Antibody Fv mutations at the surface of an archaeal DUF192 protein

The binder, an antibody Fv, covered a patch of loops, strands and a short helix on a DUF192 domain-containing protein from Archaea. All structures and binding outcomes were computed, not measured.

Target sequence: MIQNKTKNKILTDESKLLSNPWEQSKGLMFSKKKGDYGLIFDFGKERQVSLHMFFVFYSIDVLFLDSNKKVVDMKQGFKPFTTYTAKKRVKYVLELPNKVISLTNTSLGDLISIK

Starting Fv: VH: QVKLVQSGAEVKKPGASVKVSCKASGYTKSGPVYAWVRQAPGQGLEWIGEILARRGLSNYAQKFQGRATMTADTSTSTVYMELSSLRSEDTAVYYCAREDDSTNGMTVWGQGTTVTVSS VL: DIQMTQSPSSLSASVGDRVTITCQASQDIDDNLNWYQQKPGKAPKLLIYYASNLQSGVPSRFSGSGSGTDYTFTISSLQPEDIATYYCQQDYSKGTTFGGGTKVEIK

Structure prediction before any mutation:
């Protein structure tokens, strides 16, 4: 479960932690859309991160978290066959269902809980 | 293939409320987002709000905050929009639409429901 | 809310003419702009999404361009069946806004 603690909202009910390089490389490629499922990328330390949506056929929302799990960057409606580079160095990336950021009123600086 | 069927036309007096239904049939994707859009006679399109049906999370245009209420019944694949404290300027065709997850556009529309508010 | 200023409000053109419609957003919307066609008595139909992408099944005479705050919709060669009202719509964040619409007629 991924929760926005600042807004007291559940972002997703189900989640998978991706901490090994193989899982992180695959991401959502060739997957079918899931309505309430999130991917958690844990990079171990804050670093520069670039994401791609090649072979992902649906839009997603993305949160970029620092080591304190605060939102330092966001990408809403991240579309198929595009790329995005985080504006800040981050320890976590959360790949969330489309529209979750807007429907939970999630904002920069919000604190996220990952369980 | 998704098809949206809305409830029939309504005639209401000022101060009343109206509740429009929108039933989805056919294959539906997990966690669909539905939007409600209205159009007064001779006027443009006006977004009312959206609802994530699976979780009941909703977001309303500022103009409708406090008067519009969207709900969903996932067991019947039906979403609802209720508008309270009706005024004559609320006379419009009310559309439901389903947002596509890949384009973020409203790709499937209901037939529209005419709501007439008159004394 | 993000304001969308669409122009012109109406236009008349001949069959085969190039038609151009513009939308200006009150802030940068990062190409999160769609174009819809609406014929009288019908629900709107999505034509263009993400500023420039043609929706499946839409004729190639329709196109979109622009970035930032300024977006353009073009019909390269107007056909009789293109008589409709056209709307832009931003879907950038925290809700959406339609432009005021452009009624296109054949003279």
């Amino acid at each position: 479960m991924i929760q926005n603690k600042t807004k007291n909202k559940i972002l997703t009910d189900e989640s998978k932690l991706l901490s090994n390089p193989w899982e992180q490389s695959k991401g959502l490629m060739f997957s079918k859309k899931k309505g309430d499922y999130g991917l958690i990328f844990d990079f171990g330390k804050e670093r520069q991160v670039s994401l791609h949506m090649f072979f992902v056929f649906y839009s997603i929302d993305v949160l970029f978290l620092d080591s304190n799990k605060k939102v330092v960057d966001m990408k809403q409606g991240f579309k198929p066959f595009t790329t995005y580079t985080a504006k800040k160095r981050v320890k976590y990336v959360l790949e969330l269902p489309n529209k979750v950021i807007s429907l939970t009123n999630t904002s920069l600086g919000d604190l996220i809980s990952i369980k | 293939q998704v098809k949206l069927v809305q409830s029939g036309a309504e005639v209401k007096k000022p101060g009343a409320s109206v509740k429009v239904s929108c039933k989805a049939s056919g294959y539906t994707k997990s966690g669909p987002v539905y939007a409600w859009v209205r159009q007064a006679p001779g006027q443009g399109l006006e977004w009312i709000g959206e609802i994530l049906a699976r979780r009941g999370l909703s977001n309303y245009a500022q103009k409708f905050q406090g008067r519009a209420t969207m709900t969903a019944d996932t067991s019947t694949s039906t979403v609802y929009m209720e508008l309270s404290s009706l005024r004559s300027e609320d006379t419009a065709v009310y559309y439901c639409a389903r947002e596509d997850d890949s384009t973020n556009g409203m790709t499937v529309w209901g037939q529209g429901t005419t709501v007439t508010v008159s004394s | 809310d993000i304001q969308m200023t669409q122009s012109p409000s109406s236009l008349s053109a001949s069959v085969g003419d190039r038609v151009t419609i513009t939308c200006q957003a009150s802030q940068d919307i990062d190409d999160n702009l769609n174009w819809y066609q609406q014929k009288p008595g019908k629900a709107p139909k999505l034509l263009i999404y993400y500023a420039s992408n043609l929706q499946s099944g839409v004729p190639s005479r329709f196109s979109g361009s622009g970035s930032g705050t300024d977006y353009t919709f073009t019909i390269s060669s107007l056909q009789p069946e293109d008589i409709a009202t056209y709307y832009c719509q931003q879907d950038y964040s925290k809700g959406t806004t339609f432009g005021g619409g452009t009624k296109v007629e054949i003279k």

Numbering runs sequentially along each chain. H: and L: mark the binder's heavy and light chains, and unprefixed residues belong to the target. Each design was made from and compared with the parent, the best design up to that point.

(1) H:G31A, H:N59D and H:D101E probably left the binder holding the target less tightly. In the parent, H:Asp101 in CDR-H3 formed a salt bridge with Lys33 and hydrogen-bonded to Ser59, while the other two positions only grazed the target. The variant could not be placed reliably, so the cause remained unclear.

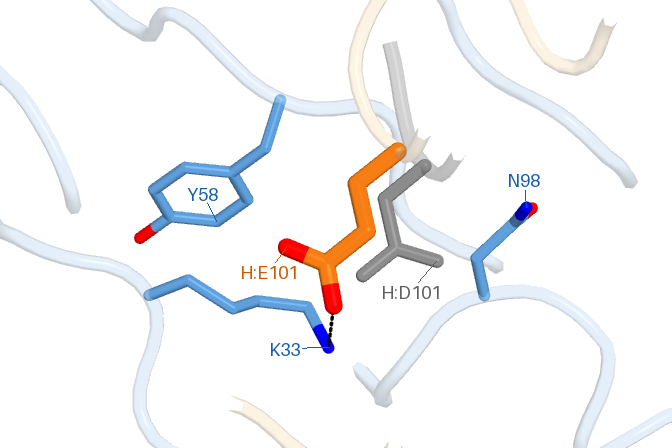
H:D101E near Lys33, Tyr58 and Asn98, with the old side chain gray, the new one orange and target residues blue. These views use one predicted model apiece and draw its polar contacts as dashes; the text goes by what most predictions agree on, which may be fewer bonds.

(2) The H:R55Y, H:L57A, L:Y50S variant showed far poorer predicted binding. In CDR-H2, H:Arg55 had paired with Asp36 and hydrogen-bonded to the Ile10 and Leu11 backbone, and H:Leu57 had rested on Leu103. L:Tyr50 had lain against Lys79. No dependable complex emerged, but the combined loss of charge and bulk was a plausible cause.

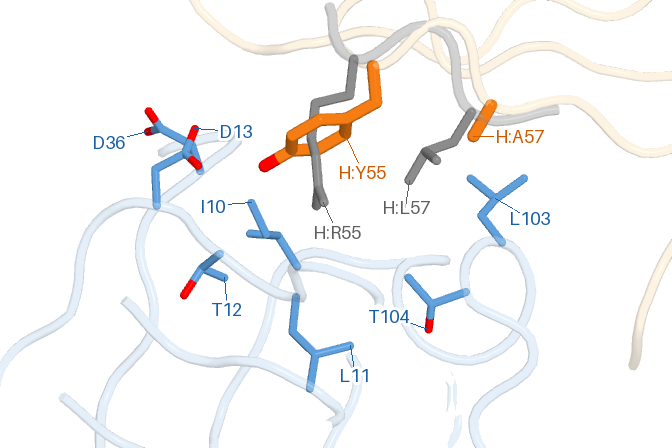
H:R55Y and H:L57A near Ile10, Leu11, Asp36 and Leu103.

(3) With L:K94R, modelled binding paralleled the parent's. The CDR-L3 lysine had only brushed Ser102 and Asn105, whereas arginine leaned on Ser102 and hydrogen-bonded to Asn105. These contacts brought no evident gain, and the mutation was not kept.

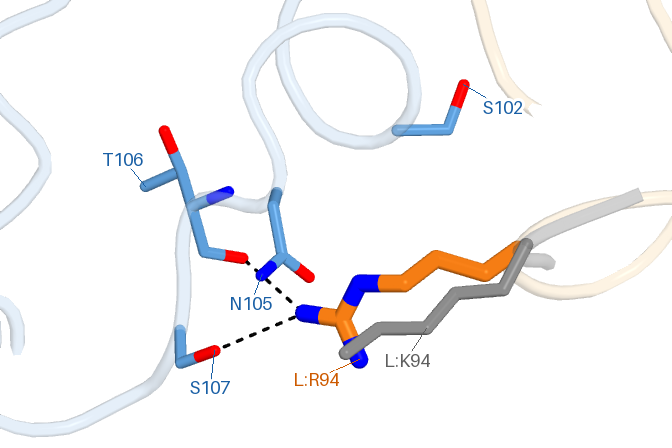
L:K94R beside Ser102 and Asn105.

(4) If tested, L:Y50W should come out ahead of the parent. Tyrosine at this CDR-L2 position had covered Lys79, and tryptophan reached Pro80 as well, suggesting that the broader ring suited these nonpolar surfaces. Elsewhere, H:Arg54 gained a salt bridge with Asp13 and H:Asp101 lost its own with Lys33. This design became the parent.

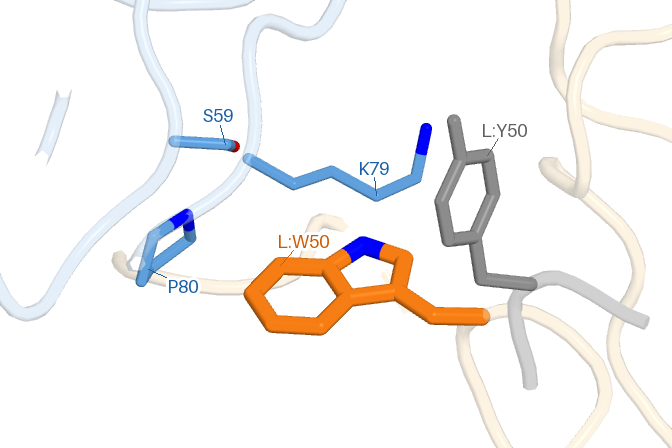
L:Y50W with Ser59, Lys79 and Pro80.

(5) H:S102D probably left binding about as tight as before. Like serine, aspartate at this CDR-H3 position lay against Tyr58 and hydrogen-bonded to Ser59. Those bonds used the binder's backbone, which may explain the tolerance. The parent was retained.

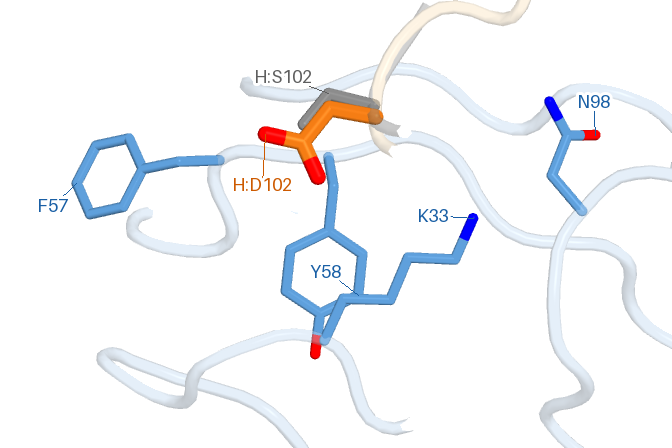
H:S102D near Phe57 and Tyr58.

(6) The H:E50L, L:W50Q, L:K94L variant showed poorer computed binding. Leucine lost the salt bridge between H:Glu50 and Lys99, and glutamine reached Lys79 but not Pro80. L:Leu94 traded contact with Asn105 for a backbone hydrogen bond to Ser102. Any of these changes could have contributed.

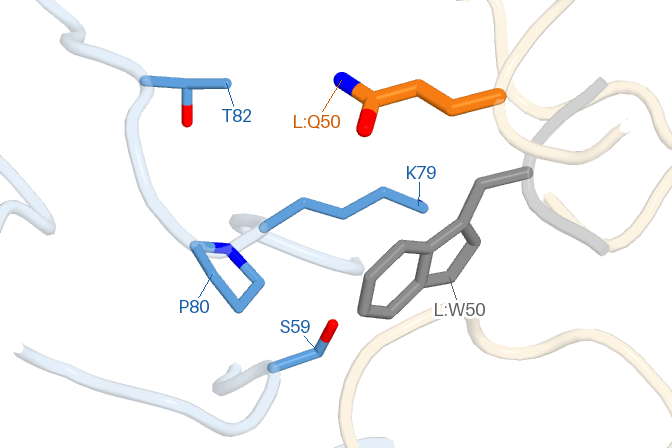
L:W50Q near Lys79 and Pro80.

(7) With H:D101T, L:W50F and L:Y92F, predicted binding fell far below the parent's. Threonine rested on Lys33 and bonded to the Ser59 backbone, replacing a backbone hydrogen bond to Lys33. L:Phe50 missed Pro80, and L:Phe92 lost its predecessor's backbone bond to Gln76. H:Ser102 also left Tyr58, so the damage appeared to span several loops.

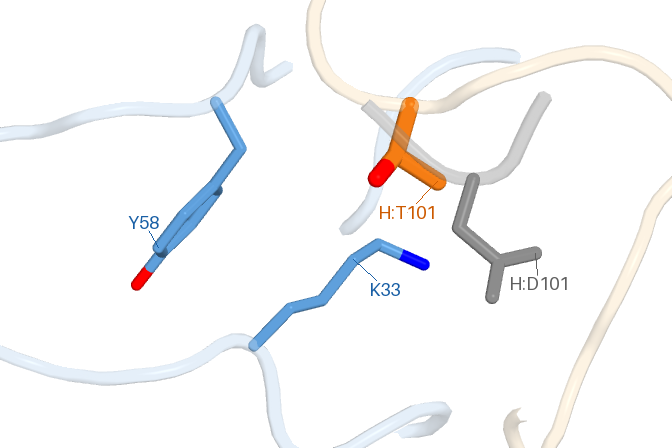
H:D101T near Lys33 and Tyr58.

(8) The combination of H:E99L, L:N32D and L:K94R would be expected to finish ahead of the parent. In CDR-L1, L:Asp32 turned a hydrogen bond with Lys79 into a salt bridge, and L:Arg94 shifted from Asn105 to the Thr106 backbone. H:Leu99 gave up a salt bridge with Lys99, against which H:Glu50 now packed. L:K94R alone had been neutral earlier, making the new charge pair a plausible but unisolated contributor. All three were carried forward.

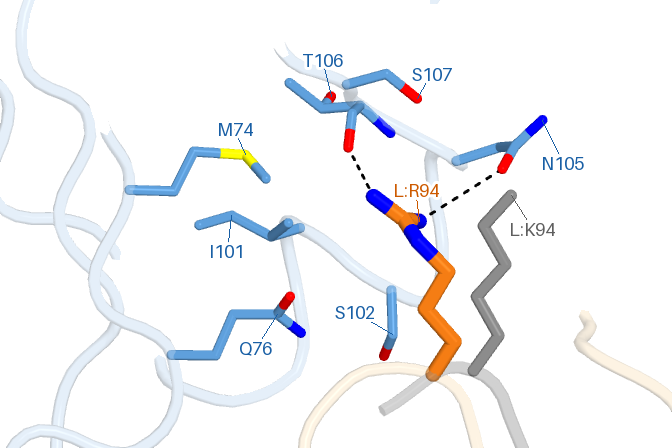
L:K94R near Ser102, Asn105 and Thr106.

(9) H:S102T with L:D30S probably loosened the binder's hold. Threonine preserved the contacts with Tyr58 and Ser59. Serine in CDR-L1 kept a backbone hydrogen bond to Lys79 but lost the salt bridges to Lys75 and Lys79, making the missing negative charge the likelier cause.

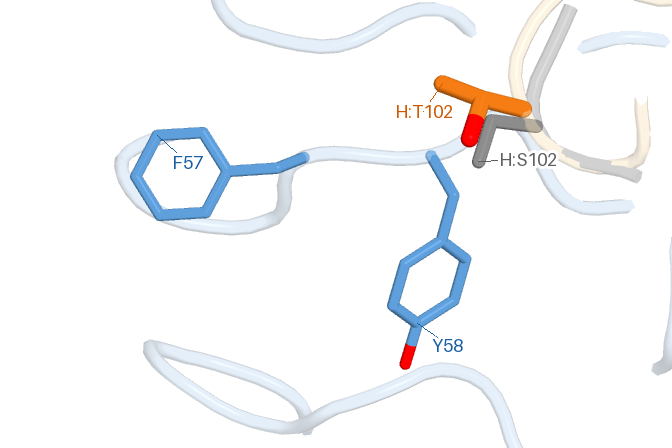
H:S102T beside Phe57 and Tyr58.

(10) The H:G31R, H:S58T variant showed better modelled binding. Glycine in CDR-H1 had made no lasting contact. Arginine extended over Gly35 and Pro97, paired with Asp36 and hydrogen-bonded to the Asn98 backbone. H:Thr58, like serine, scarcely reached Leu103, so the contacts pointed to arginine, although it was not tried alone. Both mutations were kept.

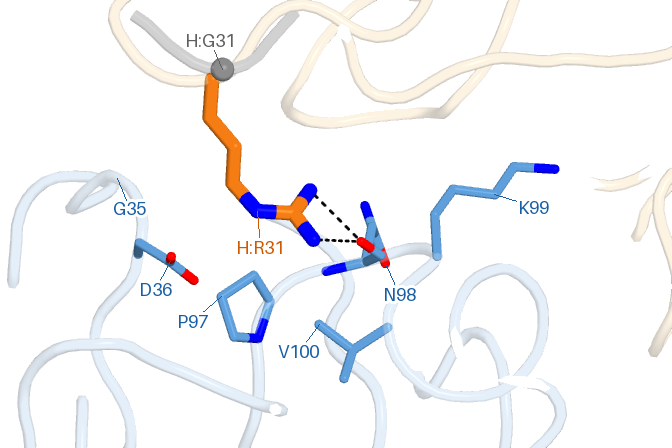
H:G31R with Gly35, Asp36, Pro97 and Asn98.

(11) With H:V33I, H:R54S and H:D100N, computed binding outperformed the parent's. In CDR-H1, isoleucine lay against Lys99, whereas valine had touched Leu103. H:Ser54 abandoned the salt bridges to Asp13 and Asp36, and neither residue at H:100 held a steady contact. The contacts did not readily explain the gain, though H:Arg54 may have been redundant with H:Arg31 and H:Arg55 also near Asp36. All three entered the parent.

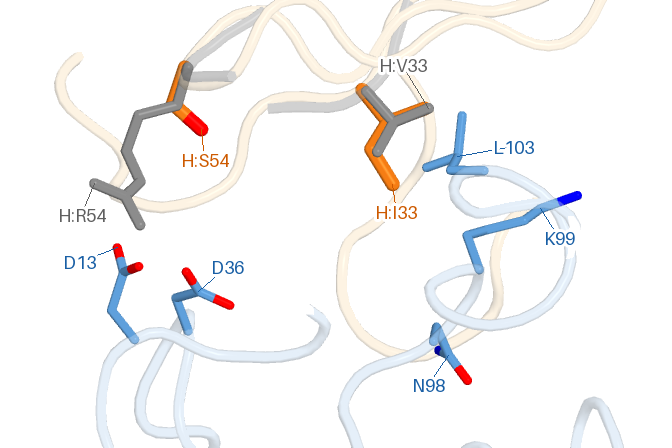
H:V33I and H:R54S near Asp13, Asp36, Lys99 and Leu103.

(12) If tested, H:R55K with H:T58I should come out about level with the parent. Lysine lost arginine's contacts with Ile10 and Leu11 but formed salt bridges with Asp13 and Asp36, while H:Ile58 remained marginal to Leu103. Positive charge therefore seemed more important at H:55 than the backbone hydrogen bonds. Neither mutation was kept.

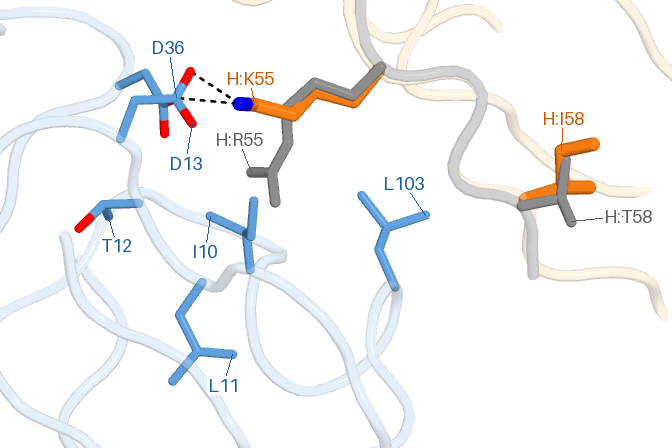
H:R55K and H:T58I near Ile10, Leu11, Asp13, Asp36 and Leu103.

(13) H:L57D probably tightened binding. Aspartate retained leucine's contact with Leu103 and added a salt bridge to Lys9, suggesting that this CDR-H2 position could use a charge while still packing. Elsewhere, H:Ile33 reached Leu103, H:Arg55 paired with Asp13 and H:Leu99 settled against Lys99. This design became the parent.

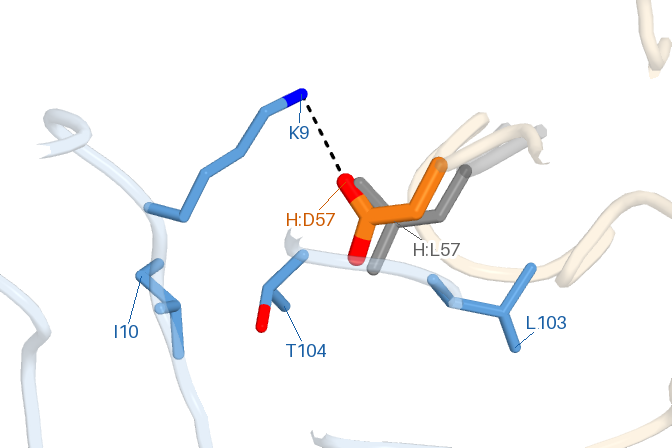
H:L57D with Lys9 and Leu103.

(14) The H:R31E, H:E50P, H:N59R variant showed poorer predicted binding. H:Glu31 put a negative charge beside Asp36, where arginine had formed a salt bridge, and H:Pro50 touched Leu103 instead of pairing with Lys99. H:Arg59, replacing a peripheral asparagine, gained hydrogen bonds to Ser102 and Asn105, but these apparently did not offset the electrostatic losses.

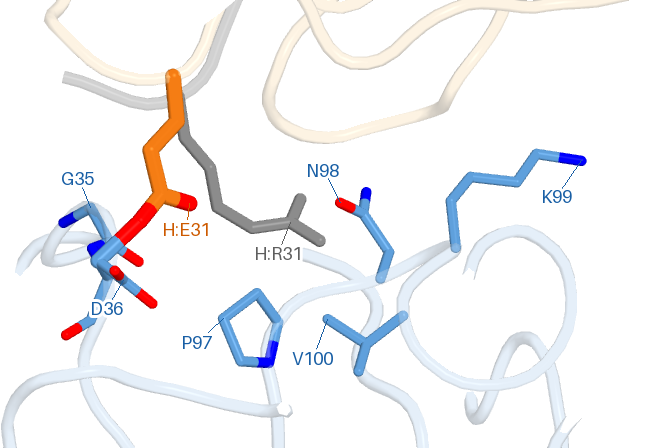
H:R31E near Gly35, Asp36, Pro97 and Asn98.

(15) With L:D31N, modelled binding matched the parent's. Both aspartate and asparagine merely skimmed Lys79, so this CDR-L1 charge seemed to contribute little. The parent was retained.

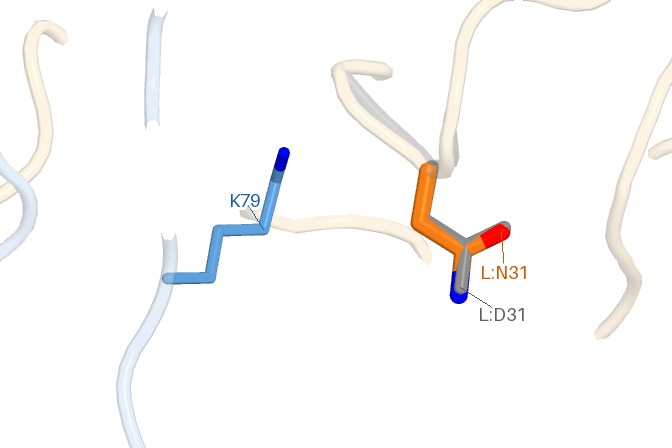
L:D31N near Lys79.

(16) H:S30Y would be expected to finish about level with the parent. Serine in CDR-H1 had lightly touched Gly35 and Asp36, whereas tyrosine lay against Lys33 and Lys34. The added packing gave no clear benefit and was not carried forward.

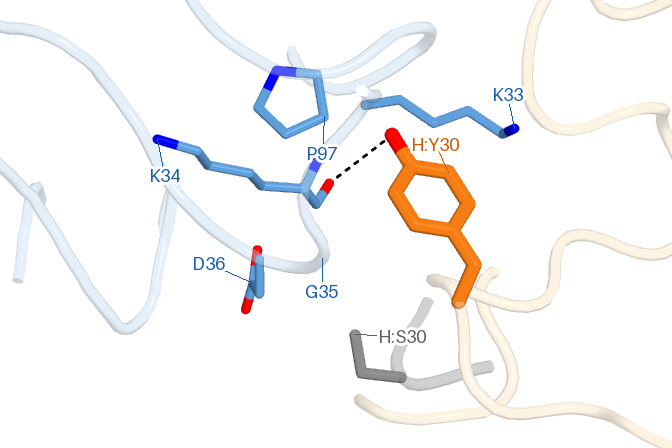
H:S30Y near Lys33, Lys34, Gly35 and Asp36.

Design 13 was the best overall, with a confidently modelled interface and far better predicted binding than the starting Fv. It carried H:G31R, H:V33I, H:R54S, H:L57D, H:S58T, H:E99L, H:D100N, L:N32D, L:Y50W and L:K94R.

Final Fv: VH: QVKLVQSGAEVKKPGASVKVSCKASGYTKSRPIYAWVRQAPGQGLEWIGEILASRGDTNYAQKFQGRATMTADTSTSTVYMELSSLRSEDTAVYYCARLNDSTNGMTVWGQGTTVTVSS VL: DIQMTQSPSSLSASVGDRVTITCQASQDIDDDLNWYQQKPGKAPKLLIYWASNLQSGVPSRFSGSGSGTDYTFTISSLQPEDIATYYCQQDYSRGTTFGGGTKVEIK

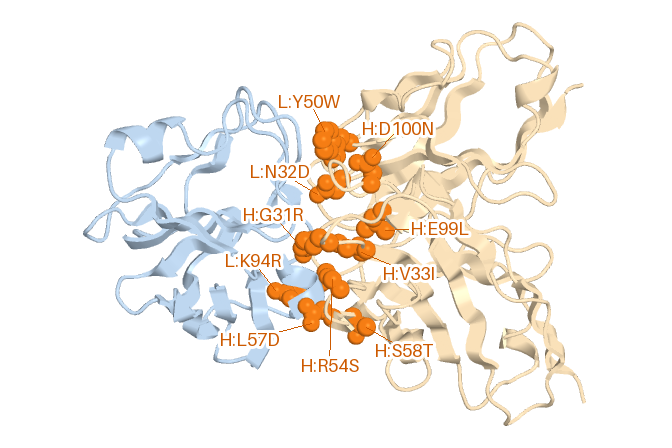
The final complex, with the target pale blue, the binder pale orange and side chains that differ from the start as orange spheres.

Overall, the predictions favored matching the target's charges patch by patch. Its lysines suited acidic residues: H:Asp57 for Lys9, L:Asp30 for Lys75 and Lys79, L:Asp32 for Lys79, and H:Glu50 and L:Asp91 for Lys99. Asp36 and Asp13 suited positive partners, namely arginine at H:31 and arginine or lysine at H:55.

For packing, the models favored tryptophan at L:50 over Lys79 and Pro80, and the best design placed H:Ile33 against Lys99 and Leu103. H:102 bonded to Ser59 through its backbone and accepted serine or aspartate. Only two of these choices, L:Trp50 and H:Asp57, improved predicted binding as single mutations.

Extra contacts from H:30 or L:94 gave no predicted gain alone. The changes to avoid, all inferred from combined mutations, were a smaller side chain at L:50, loss of charge at H:50, H:55 or L:30, replacement of H:Asp101, and an acidic residue at H:31 facing Asp36.